Scientist: Which surface of the chemotaxis protein CheW from Thermoanaerobacteraceae does this 63-residue minibinder cover?

The target is MSLYVIARIQDEEYALDIEKVQTIEKMMPITRVPQTESHVKGVINLRGEIIPIISLRKKLGLEEKEYDEDTRIVVLKAYDMLVGVIVDNANEVVDIPEENIDKLTFSDASDDFSKYVSKVGKIKDKVLLILDLKKLLDVRM

The starting binder is NKIFDKFMAIIKEIGKELIEIADILQEDEENGTMSDEEYEELQEKLRELFKIYMPLFNIILNF

A model of the two together, with the target as the first chain:
Amino acid sequence: MSLYVIARIQDEEYALDIEKVQTIEKMMPITRVPQTESHVKGVINLRGEIIPIISLRKKLGLEEKEYDEDTRIVVLKAYDMLVGVIVDNANEVVDIPEENIDKLTFSDASDDFSKYVSKVGKIKDKVLLILDLKKLLDVRM
Amino acid sequence: NKIFDKFMAIIKEIGKELIEIADILQEDEENGTMSDEEYEELQEKLRELFKIYMPLFNIILNF
């Protein structure tokens, strides 16, 4: 069983490995960090844990939208480090069997979208872009 | 792993300072408790620690 949280940005759905997701929060006040890249919104203190917050829309080169009741912070983890990613919606969990997961190939890597995606998952009626946490957090290209 | 433990200790120490500064800045935004000069000094310190903290993600993701 390979469970994924489905995060939506505009009309696109992305999949996040549930084992990398610590929690999903509603929007809350963010302490701004000055002189950072536009996708960096700042930091929060969530119950004694420091969590840097980034905008997935801005990382994808999209315009921000006003936050609404569906907007979420998806808190991702790597060991004890946490980072929050703002998405338009994150309310669905799906099983993507490993046999339905393919590596992203040359033809799919033609735009900025692909630099944070290493795999695609297929379920009966959808193709989902599986976000790569390492790529998402380390953009030097 | 001894190297891993050292990195996690550094991450934890920097994280504590980030929280302390973030909490002070958030309090000032609500109540206006400090001068503009004091606020900017804390923001600059927050920025300096943030620039050290974020690259540590890349290090631990490769363990």
């Amino acid at each position: 069983m390979s469970l994924y949280v489905i995060a939506r940005i505009q009309d696109e759905e992305y999949a996040l490995d549930i084992e990398k997701v610590q929690t999903i929060e509603k929007m809350m006040p963010i302490t701004r960090v000055p002189q950072t890249e536009s996708h960096v919104k700042g930091v929060i203190n969530l119950r004694g844990e420091i969590i840097p917050i980034i905008s997935l829309r801005k990382k994808l080169g999209l315009e921000e939208k006003e936050y609404d009741e569906d907007t979420r912070i998806v808190v991702l983890k790597a060991y004890d480090m946490l980072v929050g990613v703002i998405v338009d919606n994150a309310n669905e969990v799906v099983d993507i069997p490993e046999e339905n997961i393919d590596k992203l190939t040359f033809s799919d890597a033609s735009d900025d979208f692909s630099k944070y995606v290493s795999k695609v998952g297929k379920i009966k009626d959808k193709v989902l872009l599986i976000l790569d946490l390492k790529k998402l957090l380390d953009v030097r290209m | 792993n001894k190297i891993f433990d050292k990195f996690m200790a550094i991450i934890k120490e920097i994280g504590k300072e980030l929280i302390e500064i973030a909490d002070i800045l958030q309090e000032d935004e609500e109540n206006g408790t400090m001068s503009d000069e004091e606020y900017e000094e804390l923001q600059e310190k927050l920025r300096e620690l943030f620039k050290i903290y974020m690259p540590l993600f890349n290090i631990i993701l490769n363990f």

Colleague: A largely hydrophobic patch of strands and loops, edged by a helix. Every structure and outcome here is computed rather than measured. The binder's first helix runs from target Y79 and M81 past I50 to N45 and T31. Its second crosses target V33, P34 and Q35, then P52, V83 and L137.

Scientist: What does the binder substitution pair R47L+N62R do?

Colleague: It is predicted to diminish binding sharply. Binder R47 originally lies against target V33, P34 and Q35, hydrogen-bonding to Q35, while binder N62 grazes target K134. The candidate cannot be placed reliably, so contacts offer no explanation. The starting design remains the current lead.

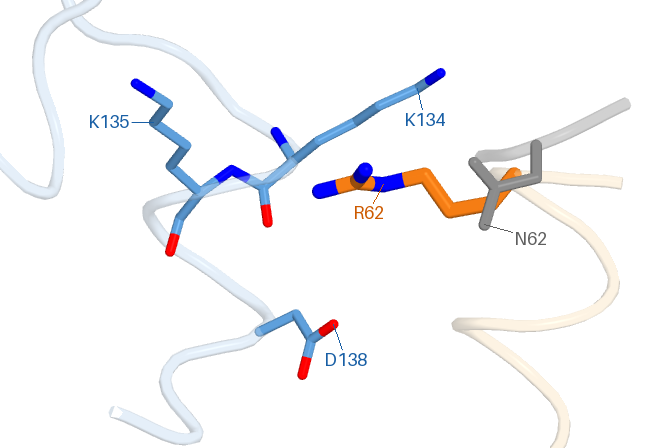
N62R, overlaid on the earlier pose near target K134, K135 and D138, with the old side chain gray, the new orange and target residues blue. Throughout, dashed lines are the polar contacts of just the one model drawn; the text counts only contacts that most of the models share.

Scientist: What about I11Y?

Colleague: That gives a far better predicted binder, which becomes the current lead. In the first helix, both isoleucine and tyrosine meet target M81. Binder M8 now reaches that methionine too, while binder Y53 and L56 leave it and F57 leaves target L82. The broad aromatic ring may cover the flexible methionine better.

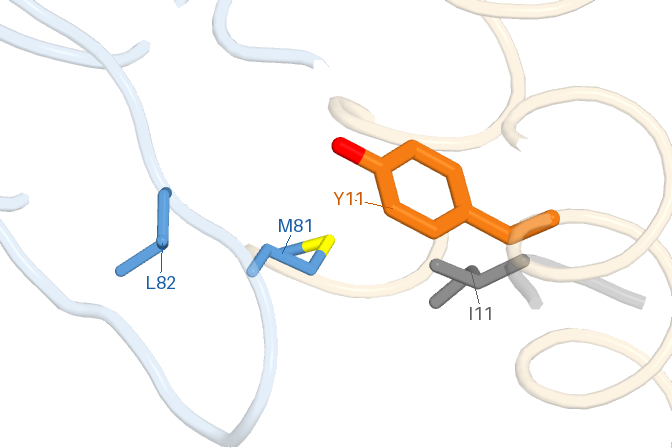
I11Y beside target M81 and L82.

Scientist: And D23N+N58H?

Colleague: The pair is computed to be unfavorable. Binder position 23 keeps its hydrogen bond to target N45. Histidine 58 hydrogen-bonds to target D138 and rests against R140, which asparagine only brushes. Those added contacts do not explain the decline.

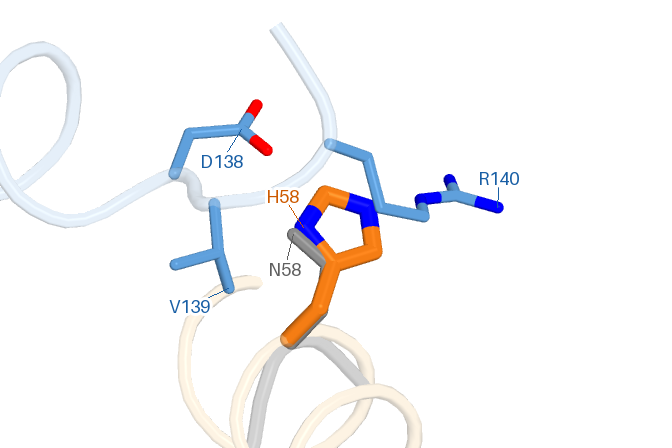
N58H beside target D138, V139 and R140.

Scientist: How does L46A fare?

Colleague: It is much less likely to bind, by the model. Leucine in the second helix sits against target V33, which alanine scarcely reaches. Binder R47 also loses target P34, although binder Q43 gains a hydrogen bond to the target's R32 backbone. Shortening the side chain probably leaves a hydrophobic gap.

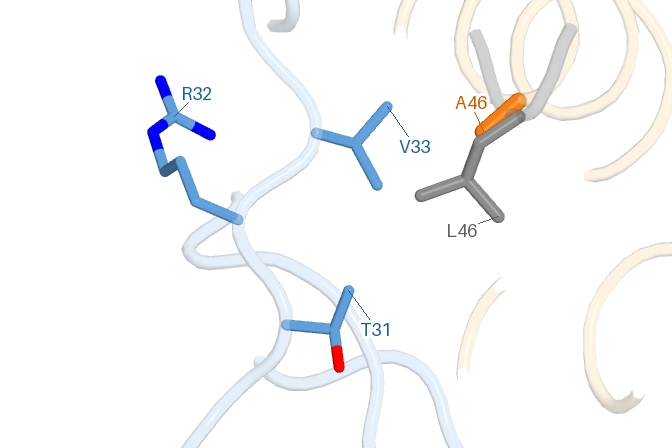
L46A beside target T31, R32 and V33.

Scientist: What happens with I10E+R47M?

Colleague: It is predicted to boost binding, and both substitutions carry forward. Binder position 10 has no lasting target contact either way, and methionine 47 touches target P34 and Q35 just as arginine does. Glutamate may suit an exposed site, but the unchanged contacts cannot tell us which substitution helps.

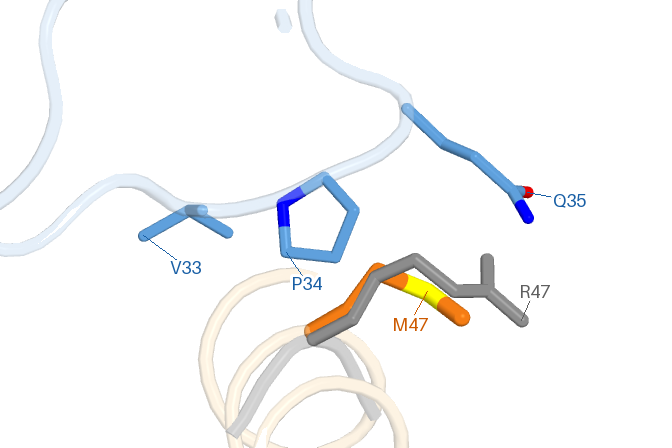
R47M beside target V33, P34 and Q35.

Scientist: And M8K+M47R+F50L+N62H?

Colleague: This is a far poorer predicted binder. Binder F50 nestles among target V33, T36, V40, V43, P52 and M141, whereas leucine keeps only V33 and V43. Binder K8 trades packing on target D80 and M81 for a D80 salt bridge. Binder R47 hydrogen-bonds to the target's P34 backbone, and binder H62 reaches target K134 and D138. Underfilling the hydrophobic hollow is a plausible cause, though no substitution is isolated.

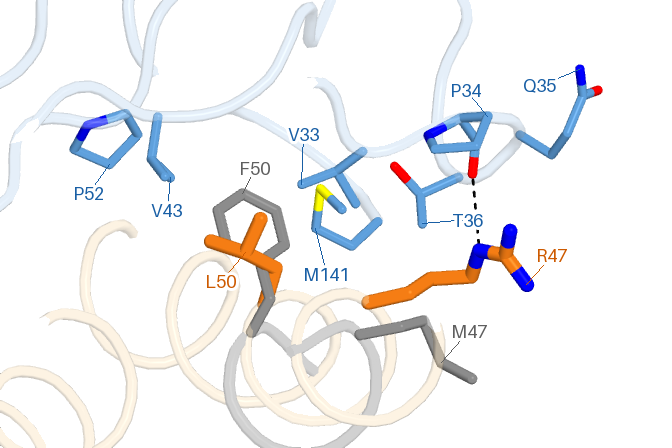
F50L and M47R among target V33, P34, Q35, T36, V43, P52 and M141.

Scientist: What comes of A22M+M47L?

Colleague: It is predicted to diminish binding. Binder A22 touches target T31, while the longer methionine reaches V43, I44, N45 and I50 instead. Leucine 47 exchanges target P34 for V33. Binder L25 and Q26 also lose target T31, so the new packing may come at its neighbors' expense.

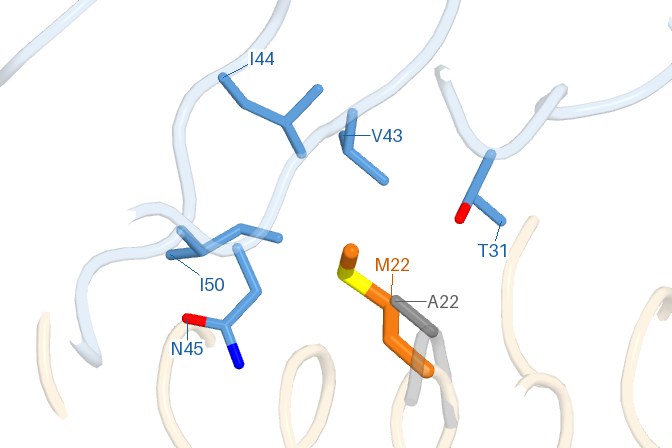
A22M among target T31, V43, I44, N45 and I50.

Scientist: How about A22E+D23A+L46Y+N58I?

Colleague: That combination is computed to be strongly unfavorable, with no dependable bound arrangement. It removes the side chains that hydrogen-bond to target N45 and the V139 backbone, and introduces a charge near T31 and a bulky ring near V33. Any of these could contribute.

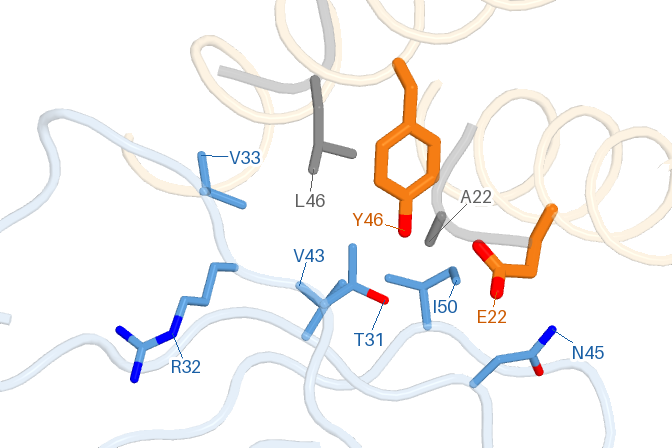
L46Y and A22E near target T31, V33, V43, N45 and I50.

Scientist: And L25V+L46M+K51R+F57Y?

Colleague: The candidate is less likely to bind, by the model. Each position retains its partners. Binder M46 adds target T31, binder R51 hydrogen-bonds to target Q35, and binder Y57 adds target V139 and a hydrogen bond to the L137 backbone. The contacts leave this result unexplained.

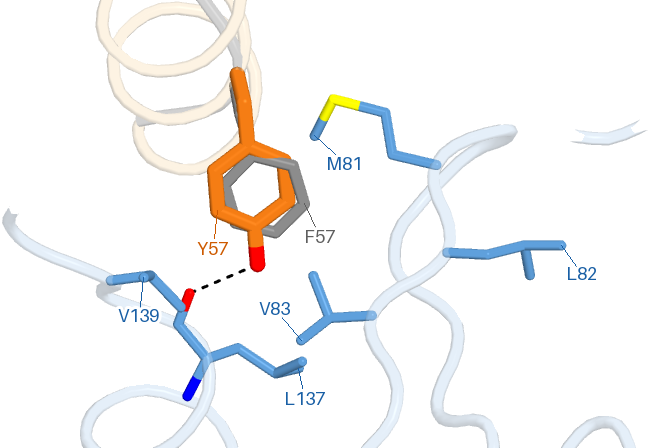
F57Y among target M81, V83, L137 and V139.

Scientist: What does L25V+Y53T+N58E+N62S give?

Colleague: A much poorer predicted binder, whose placement is uncertain. In the current lead, binder Y53 covers target I50 and P52, and binder N58 hydrogen-bonds to the target's V139 backbone. Threonine offers less reach, and glutamate might repel target D138, but these are only inferences.

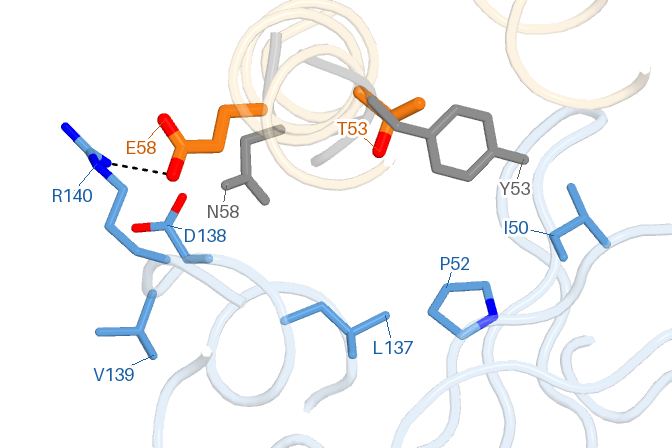
N58E and Y53T near target I50, P52, D138 and V139.

Scientist: What about L46I alone?

Colleague: Predicted binding is essentially unchanged, so the current lead keeps leucine. Isoleucine meets target V33 as leucine does. Compared with alanine, this suggests that sufficient hydrophobic bulk matters more than where the side chain branches.

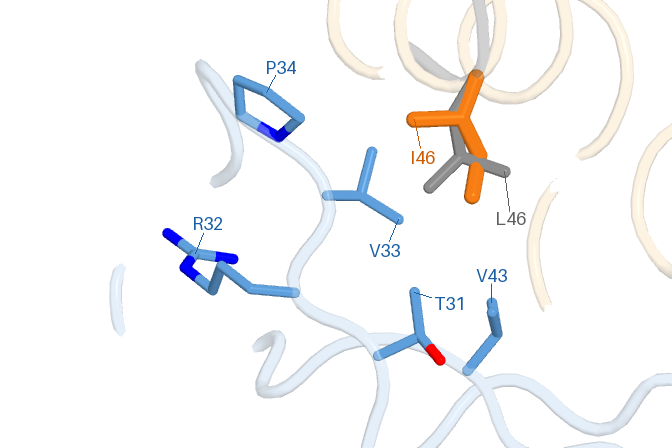
L46I near target T31, V33, P34 and V43.

Scientist: And I19L?

Colleague: It is computed to be roughly neutral and is not adopted here. Isoleucine in the first helix touches target E49 and I50, while leucine touches N45, G48 and I50, apparently an even exchange.

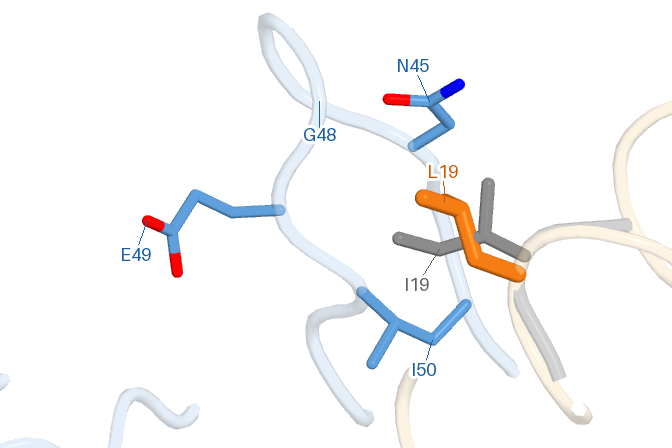
I19L beside target N45, G48, E49 and I50.

Scientist: How does G15M+A22I+M47F+F57L do?

Colleague: It is far less likely to bind, by the model, and no trustworthy complex emerges. Small binder residues facing target I50 and T31 grow, a ring arrives beside P34 and Q35, and the ring covering M81, V83 and L137 disappears. Crowding and lost packing are both possible.

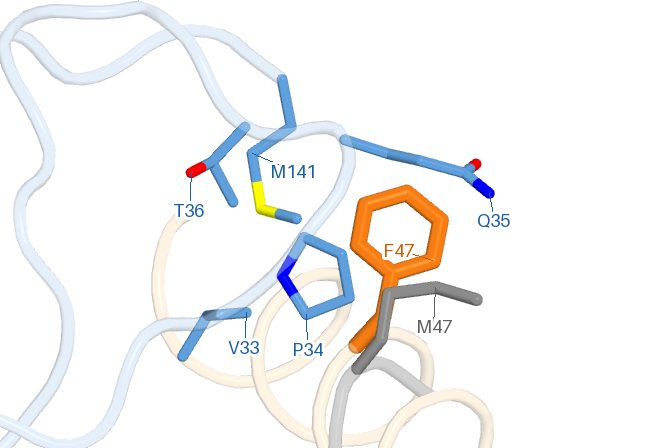
M47F near target V33, P34, Q35, T36 and M141.

Scientist: What about I19L+Y53H?

Colleague: It is about as good a predicted binder as the current lead, which stays. Binder L19 repeats its shift toward target N45 and G48. Histidine 53 loses target P52 and only skims I50, while binder K12 swaps a backbone hydrogen bond with target D80 for a salt bridge. The tyrosine's packing seems dispensable in this setting.

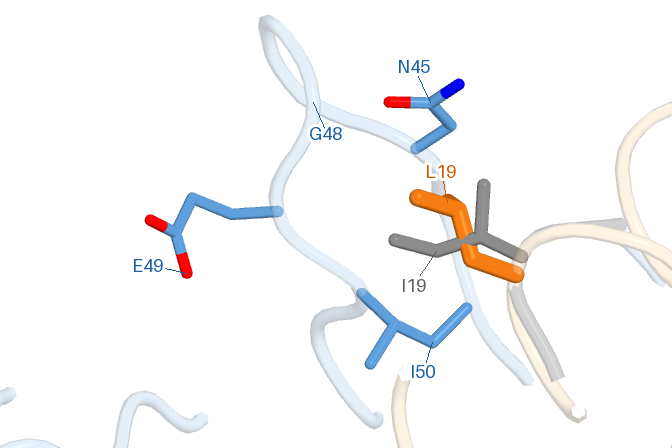
I19L with target N45, G48, E49 and I50.

Scientist: And F4W+K12L+Y53L+F57I?

Colleague: Together they are predicted to diminish binding greatly, leaving the binding position unresolved. They enlarge the ring against target Y79, remove the lysine that bonds to the D80 backbone, and replace the aromatics over P52 and V83. Staying hydrophobic may not suffice when shape changes, but the effects cannot be separated.

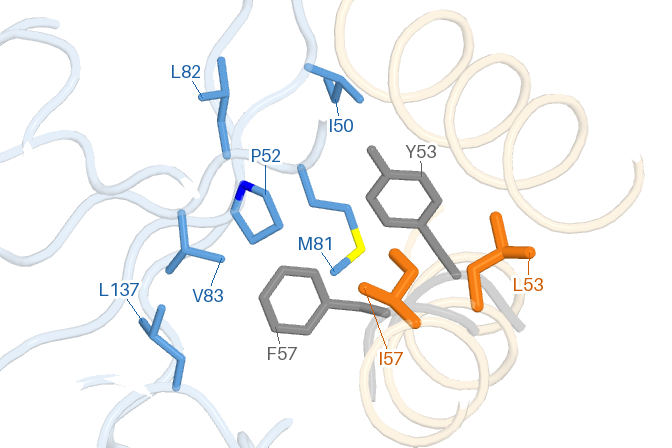
F57I and Y53L, overlaid on the earlier pose near target I50, P52, M81, V83 and L137.

Scientist: What happens with I19L+M47A+K51H+I60L?

Colleague: It is computed to be favorable and becomes the current lead. Alanine 47 keeps target P34 but releases Q35. Histidine 51 retains lysine's contact with target M141 while settling against Q35 and hydrogen-bonding to its backbone. Binder L19 again reaches target N45 and G48, binder L60 stays on target M81, and binder K12 forms a salt bridge with target D80. Alanine may make room for histidine, though no single substitution can take the credit.

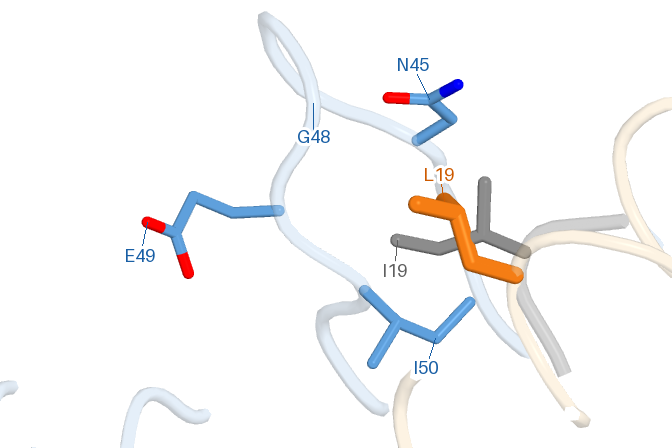
I19L near target N45, G48, E49 and I50.

Scientist: Which design is best overall?

Colleague: That one, a far better predicted binder than the start, with a confidently modelled interface. It carries I10E+I11Y+I19L+R47A+K51H+I60L.

Its sequence is NKIFDKFMAEYKEIGKELLEIADILQEDEENGTMSDEEYEELQEKLAELFHIYMPLFNILLNF

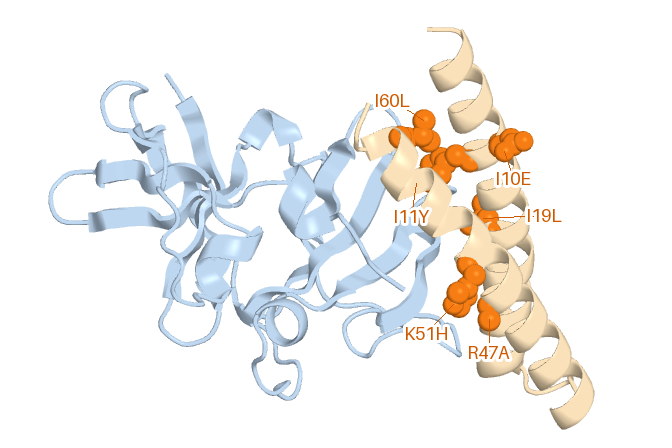
The final complex, with the target pale blue, the binder pale orange and side chains that differ from the start as orange spheres.

Scientist: So what does this target want from a binder?

Colleague: The predictions favor a fitted hydrophobic center with polar edges. The clearest evidence, from single substitutions, supports tyrosine at binder position 11 against target M81, and leucine or isoleucine at binder position 46 against target V33. Phenylalanines at binder positions 50 and 57 appear to anchor the patches around target V43 and V83, although they change only alongside other residues. Binder position 19 accepts either leucine or isoleucine over target I50.

At the edges, the favored design pairs binder K12, D23, H51 and N58 with target D80, N45, Q35 and V139, respectively, and keeps binder positions 15, 22 and 47 small. The predictions argue against alanine at binder position 46 and, more tentatively, against enlarging position 22 or replacing F50, F57 or N58. Extra contacts alone do not ensure better predicted binding.